The target was an Ig-like SoxY domain-containing protein from a Deltaproteobacteria bacterium.

Target sequence: MRQLVEKSGGLSRRAFLRCLGAVIALTAVARELLFGAEAPGQAASLGLPLPEERVEATLRRLFGNRPLNQGDGKVRLELPLIAEDGANVAVTVEANLPMTTAAYVSNIYIISDKNRRPMIAKFSLAPEAGRAFIATSIRLAATTDVRAVVEMNDGILYAASKHVRVTVSGCGDVPQS

Starting minibinder: SIKLIKFPKPKGKGKPLGAYQYPNLNGELREVEVPFSYDKKEYVYTMQPEAIKAKIKAEKQKEKDAQ

A model of the two together, with the target as the first chain:
């Protein structure tokens, strides 16, 4: 009776723990895939305060431990040296890298180190673009380094950065549309 | 042969557009505009290659029919 009860209870709890273990394993994999993107977006969606993120945490969330290779000769980042209006800063990113079906730029990230949320835009491209080229306007909260990170379809990363002096702050946690 | 050439700003509340260059039946460069998919919550712009190909195919068919 005692062993049967314990084993039955153990089997019931063990079956429950095996389901929890499978859920934990799936959530652990999903957490590694979703961790850096999930928590802040959910908090904002529920009306909770949008969490501030340090750029180091942003880089780890987006890129994990992958090295950011120097982008010299491969990534051109154009920004004004001085932005007189931080609410409307022109940015151009061009990657001198292949855009073939075998090897192409799959993502371009624009990251402003001093914004409350440093990842301010991600552009997902396909080889059909034929050219890895982005031209847009960004909002900068303060004088900051701005980074362009170019991701190849094989996961290799190239980065360029420039320092931008901002005279009038483009106040805002997140670009508004 | 398809080449992204600019990001025109959408008028009003439209989706962000990409402008793509392609050679027509005569080798002349033409342009189509196709929206990016945009995720406001994640700030992600996603290229839509099947929509671009379909639009180019339709434009080339119109040119063929006009000949």
């Amino acid at each position: 009776m005692r062993q049967l009860v314990e084993k039955s209870g153990g089997l019931s709890r063990r079956a429950f723990l095996r389901c929890l273990g499978a859920v934990i394993a799936l959530t652990a994999v999903a957490r590694e895939l979703l961790f850096g993107a999930e928590a802040p977006g959910q908090a904002a969606s529920l009306g909770l305060p949008l969490p501030e993120e340090r750029v180091e945490a942003t880089l780890r969330r987006l890129f994990g431990n992958r090295p950011l290779n120097q982008g010299d000769g491969k990534v051109r980042l154009e920004l004004p040296l001085i932005a007189e209006d931080g609410a409307n800063v022109a940015v151009t990113v061009e990657a001198n890298l292949p855009m073939t079906t075998a090897a192409y730029v799959s993502n371009i990230y624009i990251i402003s180190d001093k914004n409350r949320r440093p990842m301010i835009a991600k552009f997902s491209l396909a080889p059909e673009a034929g050219r890895a080229f982005i031209a847009t306007s960004i909002r900068l909260a303060a004088t900051t380094d701005v980074r362009a990170v170019v991701e190849m379809n094989d996961g290799i990363l190239y980065a360029a950065s420039k320092h931008v002096r901002v005279t009038v702050s483009g106040c805002g946690d997140v670009p508004q549309s | 042969s398809i080449k992204l050439i600019k990001f025109p700003k959408p008028k009003g509340k439209g989706k962000p557009l990409g402008a793509y260059q392609y050679p027509n039946l005569n080798g002349e460069l033409r342009e189509v505009e196709v929206p990016f998919s945009y995720d406001k919550k994640e700030y992600v712009y996603t290229m839509q290659p099947e929509a671009i190909k379909a639009k180019i195919k339709a434009e080339k068919q119109k040119e063929k029919d006009a000949q």

All structures and binding effects described here were computed, and none was measured.

## Round 1: K40L and E42Q

Both mutations sat in a binder loop, where Lys40 had no lasting contact with the target and Glu42 only grazed target Met119. Predicted binding after K40L and E42Q deteriorated sharply, and the variant could not be placed reliably on the target. Such sparse original contacts did not explain so large a loss.

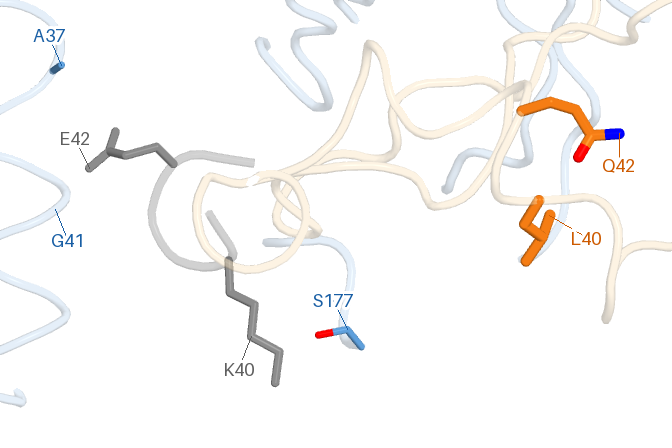
E42Q and K40L overlaid on the parent's pose, with old side chains in gray, new ones in orange, and target Ala37, Gly41 and Ser177 in blue. The close-ups each come from a single predicted structure, whose polar contacts are dashed; the description keeps to bonds found in a majority of the models.

## Round 2: L4R and F7K

On the binder's first strand, Leu4 brushed target Ala129 and Phe7 rested against target Ile134. With L4R and F7K in place, the binder was predicted to underperform the parent by a wide margin. No dependable binding mode emerged. Two positive charges probably suited these nonpolar contacts poorly, though either mutation could have been responsible.

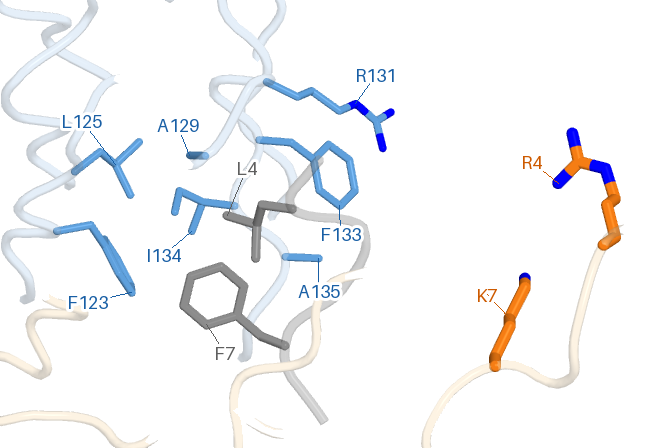
L4R and F7K on the parent's pose, near target Phe123, Ala129, Arg131 and Ile134.

## Round 3: K40I and K53S

Binder Lys40 had no regular partner, whereas Lys53, in the helix, formed a salt bridge with target Glu128. Computed against the parent, K40I with K53S was strongly negative for binding and left the complex uncertain. Serine is short and uncharged, so losing the salt bridge was a plausible cause, but both variants that replaced Lys40 had now fared badly.

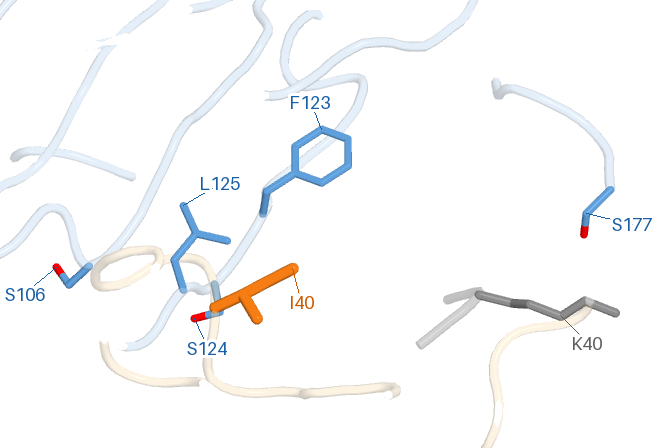
K40I on the parent's pose, with target Ser106, Phe123, Ser124 and Leu125.

## Round 4: F7M and Y45S

Binder Phe7 contacted target Ile134. Tyr45, on the binder's fifth strand, lay against target Ala121 and Phe123 and made backbone hydrogen bonds with target Lys122 and Ser124. Modelled binding after F7M and Y45S fell steeply, with no trustworthy pose to inspect. Serine can still pair through its backbone, so the loss of one or both aromatic rings seemed the likelier problem.

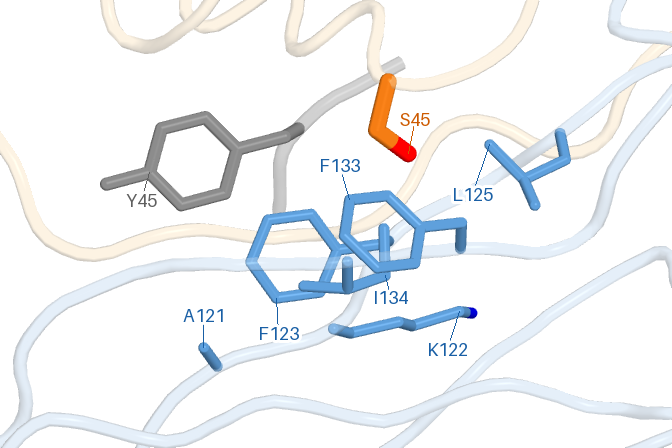
Y45S on the parent's pose, beside target Ala121, Lys122 and Phe123.

## Round 5: K3Q and V44T

Lys3, on the binder's first strand, only just reached target Glu128, while Val44, on the fifth, leaned on target Lys122. With K3Q and V44T in place, the binder was predicted to outperform the parent, and both mutations were carried forward.

Gln3 now lay against target Arg131, and Thr44 kept the Lys122 contact. Neutral glutamine may be a better neighbor for arginine than lysine is, and threonine offers valine's branched shape with a polar hydroxyl. Neither mutation was tested alone.

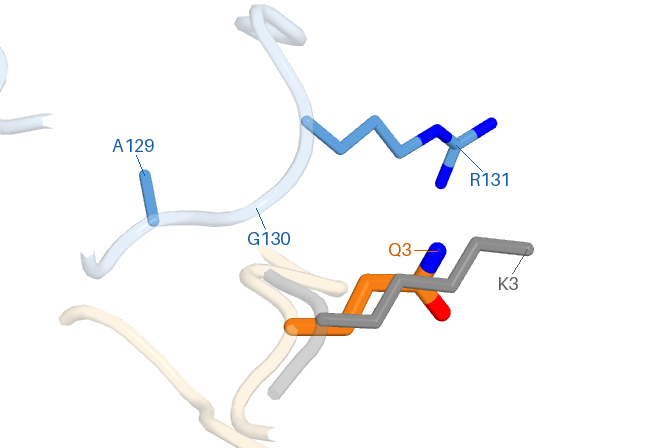
K3Q beside target Ala129, Gly130 and Arg131.

## Round 6: F7L and K53L

In the new parent, Phe7 touched target Phe123 and Ile134, and Lys53 still paired with target Glu128. The computed effect of F7L with K53L was heavily negative for binding, and the binder's placement became unreliable. Leucine supplies neither a ring nor a charge, so either lost feature could have mattered.

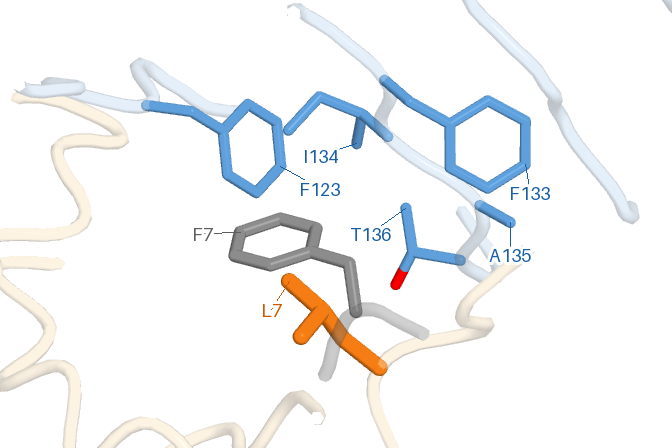
F7L on the parent's pose, among target Phe123, Ile134 and Thr136.

## Round 7: K41M and Y43F

The binder's loop residue Lys41 contacted target Ala44. Its fifth-strand Tyr43 lay against target Leu50, Met119 and Ile120 and paired with the backbone of target Lys122. Predicted binding after K41M and Y43F deteriorated greatly, and no convincing complex formed. The pair essentially removed a charge and a hydroxyl, and the contacts did not reveal which mattered.

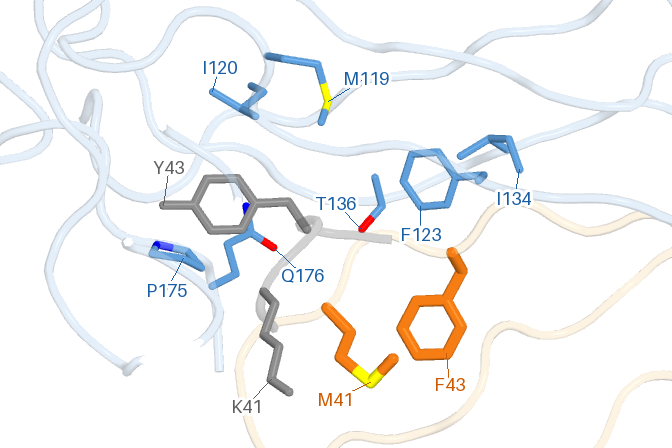
K41M and Y43F on the parent's pose, near target Met119, Ile120 and Pro175.

## Round 8: L4Y and K41I

Binder Leu4 both nestled against target Ala129 and shared a backbone hydrogen bond with it, while Lys41 touched target Ala44. Carrying L4Y and K41I, the binder was expected to fall far short of the parent. Its position on the target was unresolved. Tyrosine may have been too bulky, although replacing Lys41 was again a possible cause.

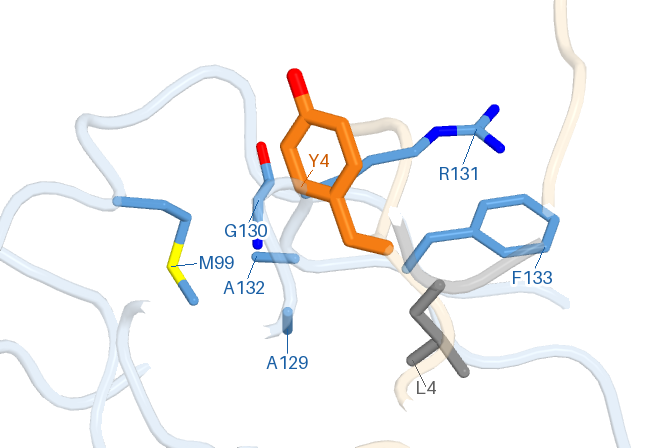
L4Y on the parent's pose, near target Ala129, Arg131 and Phe133.

## Round 9: L4Y and F7M

This pair altered two first-strand contacts, binder Leu4 with target Ala129 and binder Phe7 with target Phe123 and Ile134. Computed against the parent, L4Y with F7M was strongly unfavorable for binding.

The binder moved, leaving Tyr4 skimming target Arg131 and Met7 against target Arg131 and Phe133. Binder Pro16, Leu17 and Tyr20 picked up target Phe123, Ala135 and Ala129, respectively, but the Lys53 salt bridge disappeared. The new contacts apparently could not make up for the original arrangement.

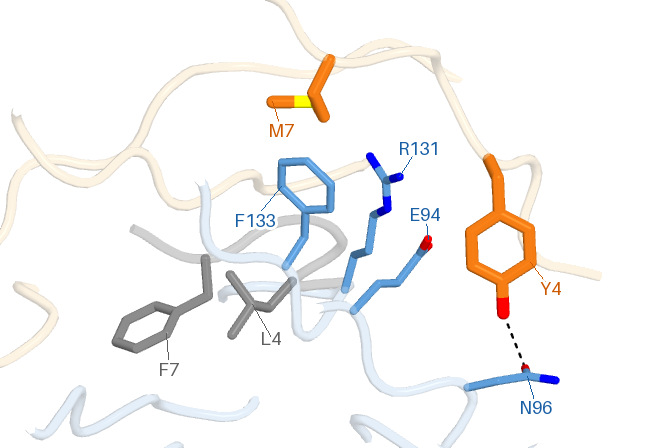
L4Y and F7M near target Arg131 and Phe133, with the parent overlaid on the new pose.

## Round 10: T46N and P49N

Thr46, on the binder's fifth strand, touched target Ser124, and Pro49, in its helix, sat against target Ala126 and Glu128. Modelled binding after T46N and P49N dropped markedly, and the new contacts could not be trusted. Asparagine lacks both threonine's preference for strands and proline's rigid ring, so local shape may have suffered.

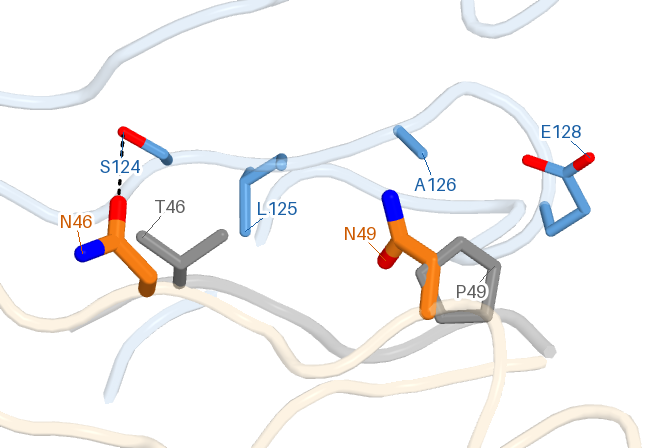
T46N and P49N with target Ser124, Leu125, Ala126 and Glu128.

## Round 11: Q3V and K11R

Binder Gln3 rested on target Arg131, while Lys11, in a binder loop, made no persistent contact. With Q3V and K11R in place, the binder was predicted to underperform the parent. The pose changed, Val3 only brushed target Arg131 and Phe133, and Arg11 found no stable partner. Valine was perhaps too short to reproduce glutamine's contact.

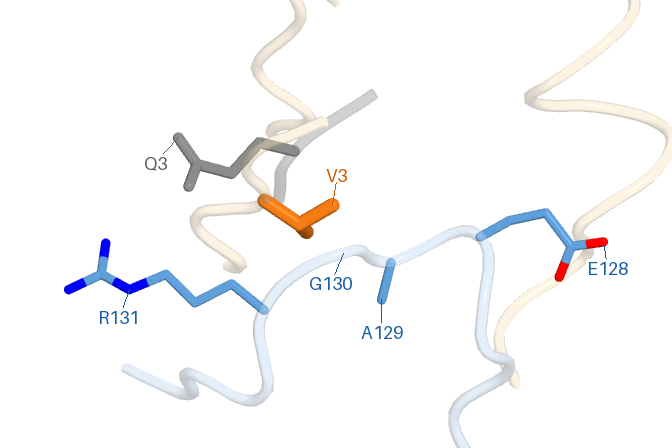
Q3V beside target Glu128, Ala129, Gly130 and Arg131.

## Round 12: P8F and Y43I

Pro8, on the binder's first strand, grazed target Ala135, and binder Tyr43 contacted target Leu50, Met119 and Ile120. Computed against the parent, P8F with Y43I was positive for binding, so both joined K3Q and V44T in the new parent.

Phe8 had no consistent target contact, and Ile43 kept only the backbone pairing with target Lys122, so the tyrosine's packing was dispensable here. Elsewhere, the backbone of binder Leu4 gained a hydrogen bond to target Arg131. Removing a proline and adding a β-branched isoleucine might each have steadied a strand, but their effects were not separated.

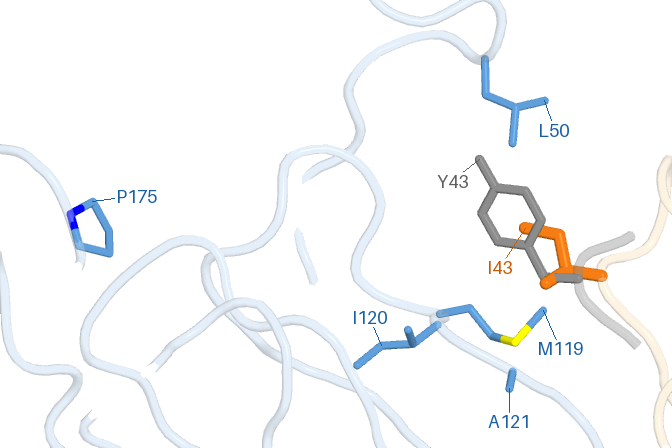
Y43I with target Leu50, Met119, Ile120 and Ala121.

## Round 13: L4W and P49K

Binder Leu4 now engaged target Ala129 and Arg131, and Pro49 still met target Ala126 and Glu128. Predicted binding after L4W and P49K deteriorated severely.

Lys49 retained proline's partners. Trp4 kept the backbone bond to Ala129 and gained a hydrogen bond to the backbone of target Phe133, but lost the Ala129 packing and the Arg131 bond. Binder Phe36 also left target Leu125, suggesting that the large indole may have disturbed the surrounding fit.

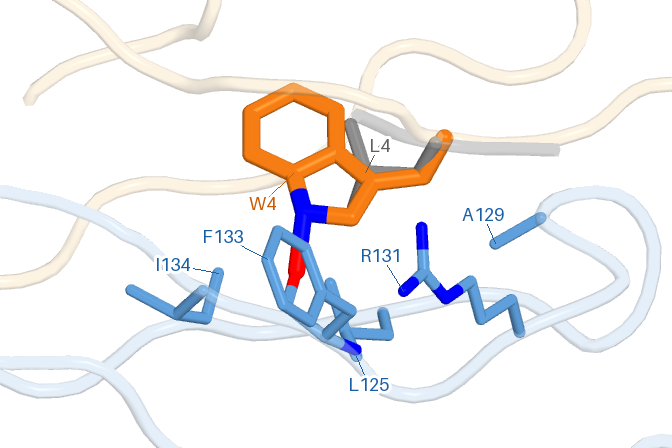
L4W among target Leu125, Ala129, Arg131 and Phe133.

## Round 14: L4D and Y45V

Binder Leu4 lay against target Ala129, and Tyr45 against target Ala121 and Phe123. With L4D and Y45V, the binder was predicted to trail far behind the parent.

In a shifted pose, Asp4 left Ala129, touched target Phe133 and formed a salt bridge with target Arg131. Val45 kept its backbone bonds and Phe123 but lost Ala121, and binder Phe36 lost target Leu125. The added charge pair seemingly did not repay the missing nonpolar packing.

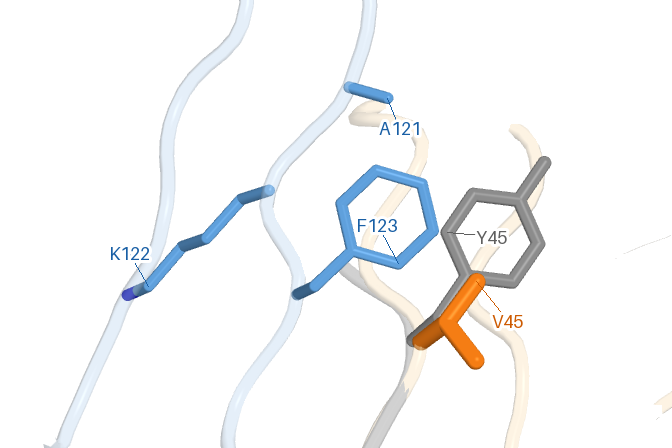
Y45V beside target Ala121, Lys122 and Phe123.

## Round 15: T44Y and M47F

Binder Thr44 touched target Lys122. Met47, in the following loop, paired with the backbone of target Ser124 and contacted target Leu125, Ala126, Glu128 and Ala129. The computed outcome of T44Y with M47F was strongly negative for binding.

Both new residues kept those partners, though binder Pro49 lost target Ala126. The rings may have fitted less comfortably, but the contacts hardly explained the size of the drop.

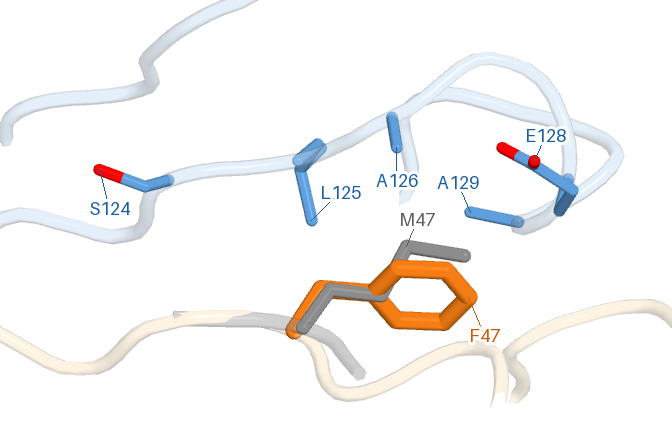
M47F with target Ser124, Leu125, Ala126, Glu128 and Ala129.

## Round 16: I2L and F7A

Ile2, near the binder's N-terminus, lightly touched target Glu128, Ala129 and Gly130, and Phe7 in this parent rested on target Phe123 and Thr136. Modelled binding after I2L and F7A declined.

Leu2 settled against Glu128, while Ala7 touched target Ile134 and paired with the backbone of target Ala135. Binder Phe36 gained target Phe123, but Leu4 lost target Arg131 and Pro49 lost target Ala126. A methyl group probably could not stand in for the ring.

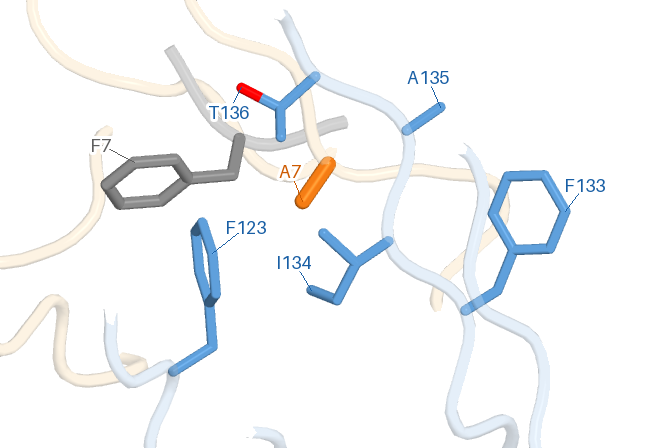
F7A near target Phe123, Ile134, Ala135 and Thr136.

## Round 17: Q3W and F7N

Binder Gln3 now only skimmed target Ala129 and Arg131, while Phe7 lay against target Phe123 and Thr136. With Q3W and F7N in place, the binder was expected to underperform the parent.

Trp3 contacted target Glu128 and Ala129, but Asn7 held no lasting contact. Binder Leu4 lost its bond to Arg131, and Phe36 lost target Leu125. Giving up Phe7 likely outweighed anything the tryptophan added.

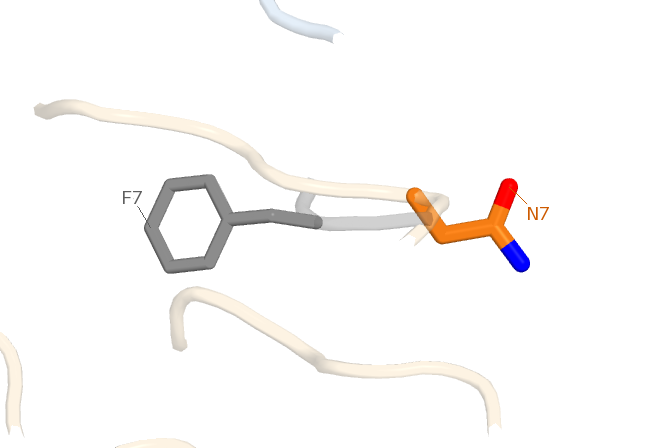
F7N with the parent overlaid on the new pose and no target residue near enough to draw.

## Round 18: M47L and P49Y

Binder Met47 reached target Leu125, Ala126, Glu128 and Ala129, sharing Ala126 and Glu128 with binder Pro49. Computed against the parent, M47L with P49Y was negative for binding.

Leu47 kept only Leu125 and the backbone bond to target Ser124, and Tyr49 kept only Glu128. Binder Leu4 lost its Ala129 packing and its bond to target Arg131, and Phe7 lost target Thr136. Methionine's long, flexible chain and proline's compact ring probably followed this surface better.

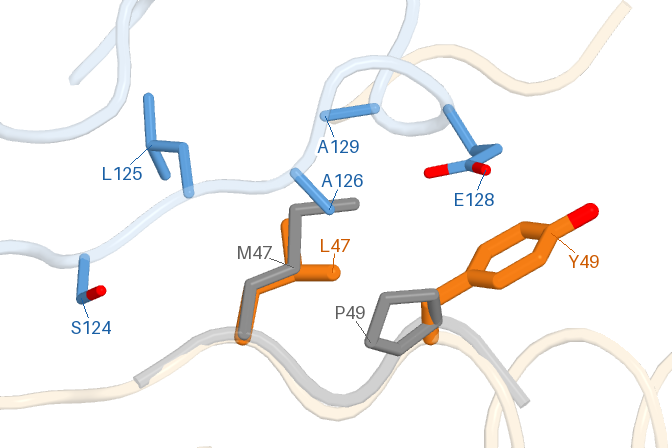
M47L and P49Y with target Ser124, Leu125, Ala126, Glu128 and Ala129.

## The final design and what the target wants

The best design came from round 12 and carried K3Q, P8F, Y43I and V44T. It was predicted to bind far better than the start, with a confidently modelled interface.

Final sequence: SIQLIKFFKPKGKGKPLGAYQYPNLNGELREVEVPFSYDKKEITYTMQPEAIKAKIKAEKQKEKDAQ

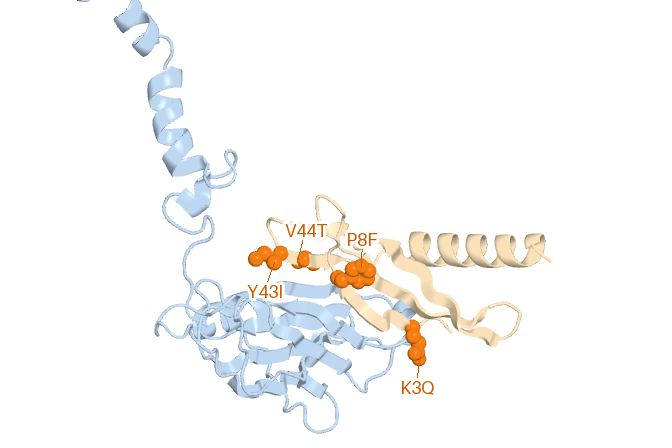
The final complex, with the target in pale blue, the binder in pale orange and the mutated side chains as orange spheres.

The predictions favor a binder whose residues 43, 45 and 47 pair, backbone to backbone, with target Lys122 and Ser124. Along that stretch they favor β-branched Ile43, Thr44 and Thr46, aromatic Tyr45 over target Ala121 and Phe123, and flexible Met47 reaching from target Leu125 to Ala129. Around it, the preferred binder residues are medium-sized, nonpolar Leu4 at target Ala129, aromatic Phe7 at target Phe123 and Thr136, Phe36 at target Leu125, compact Pro49 at target Ala126, and positive Lys53 opposite target Glu128.

They argue against charged or bulky aromatic residues at binder position 4, losing the rings at 7 or 45, and replacing Met47, Pro49 or Lys53. Variants altering binder residues 40 to 42 also fared badly, for unclear reasons, and new contacts were no advantage when established ones were lost. Because every mutation came paired with another, each preference at a single position remains an inference.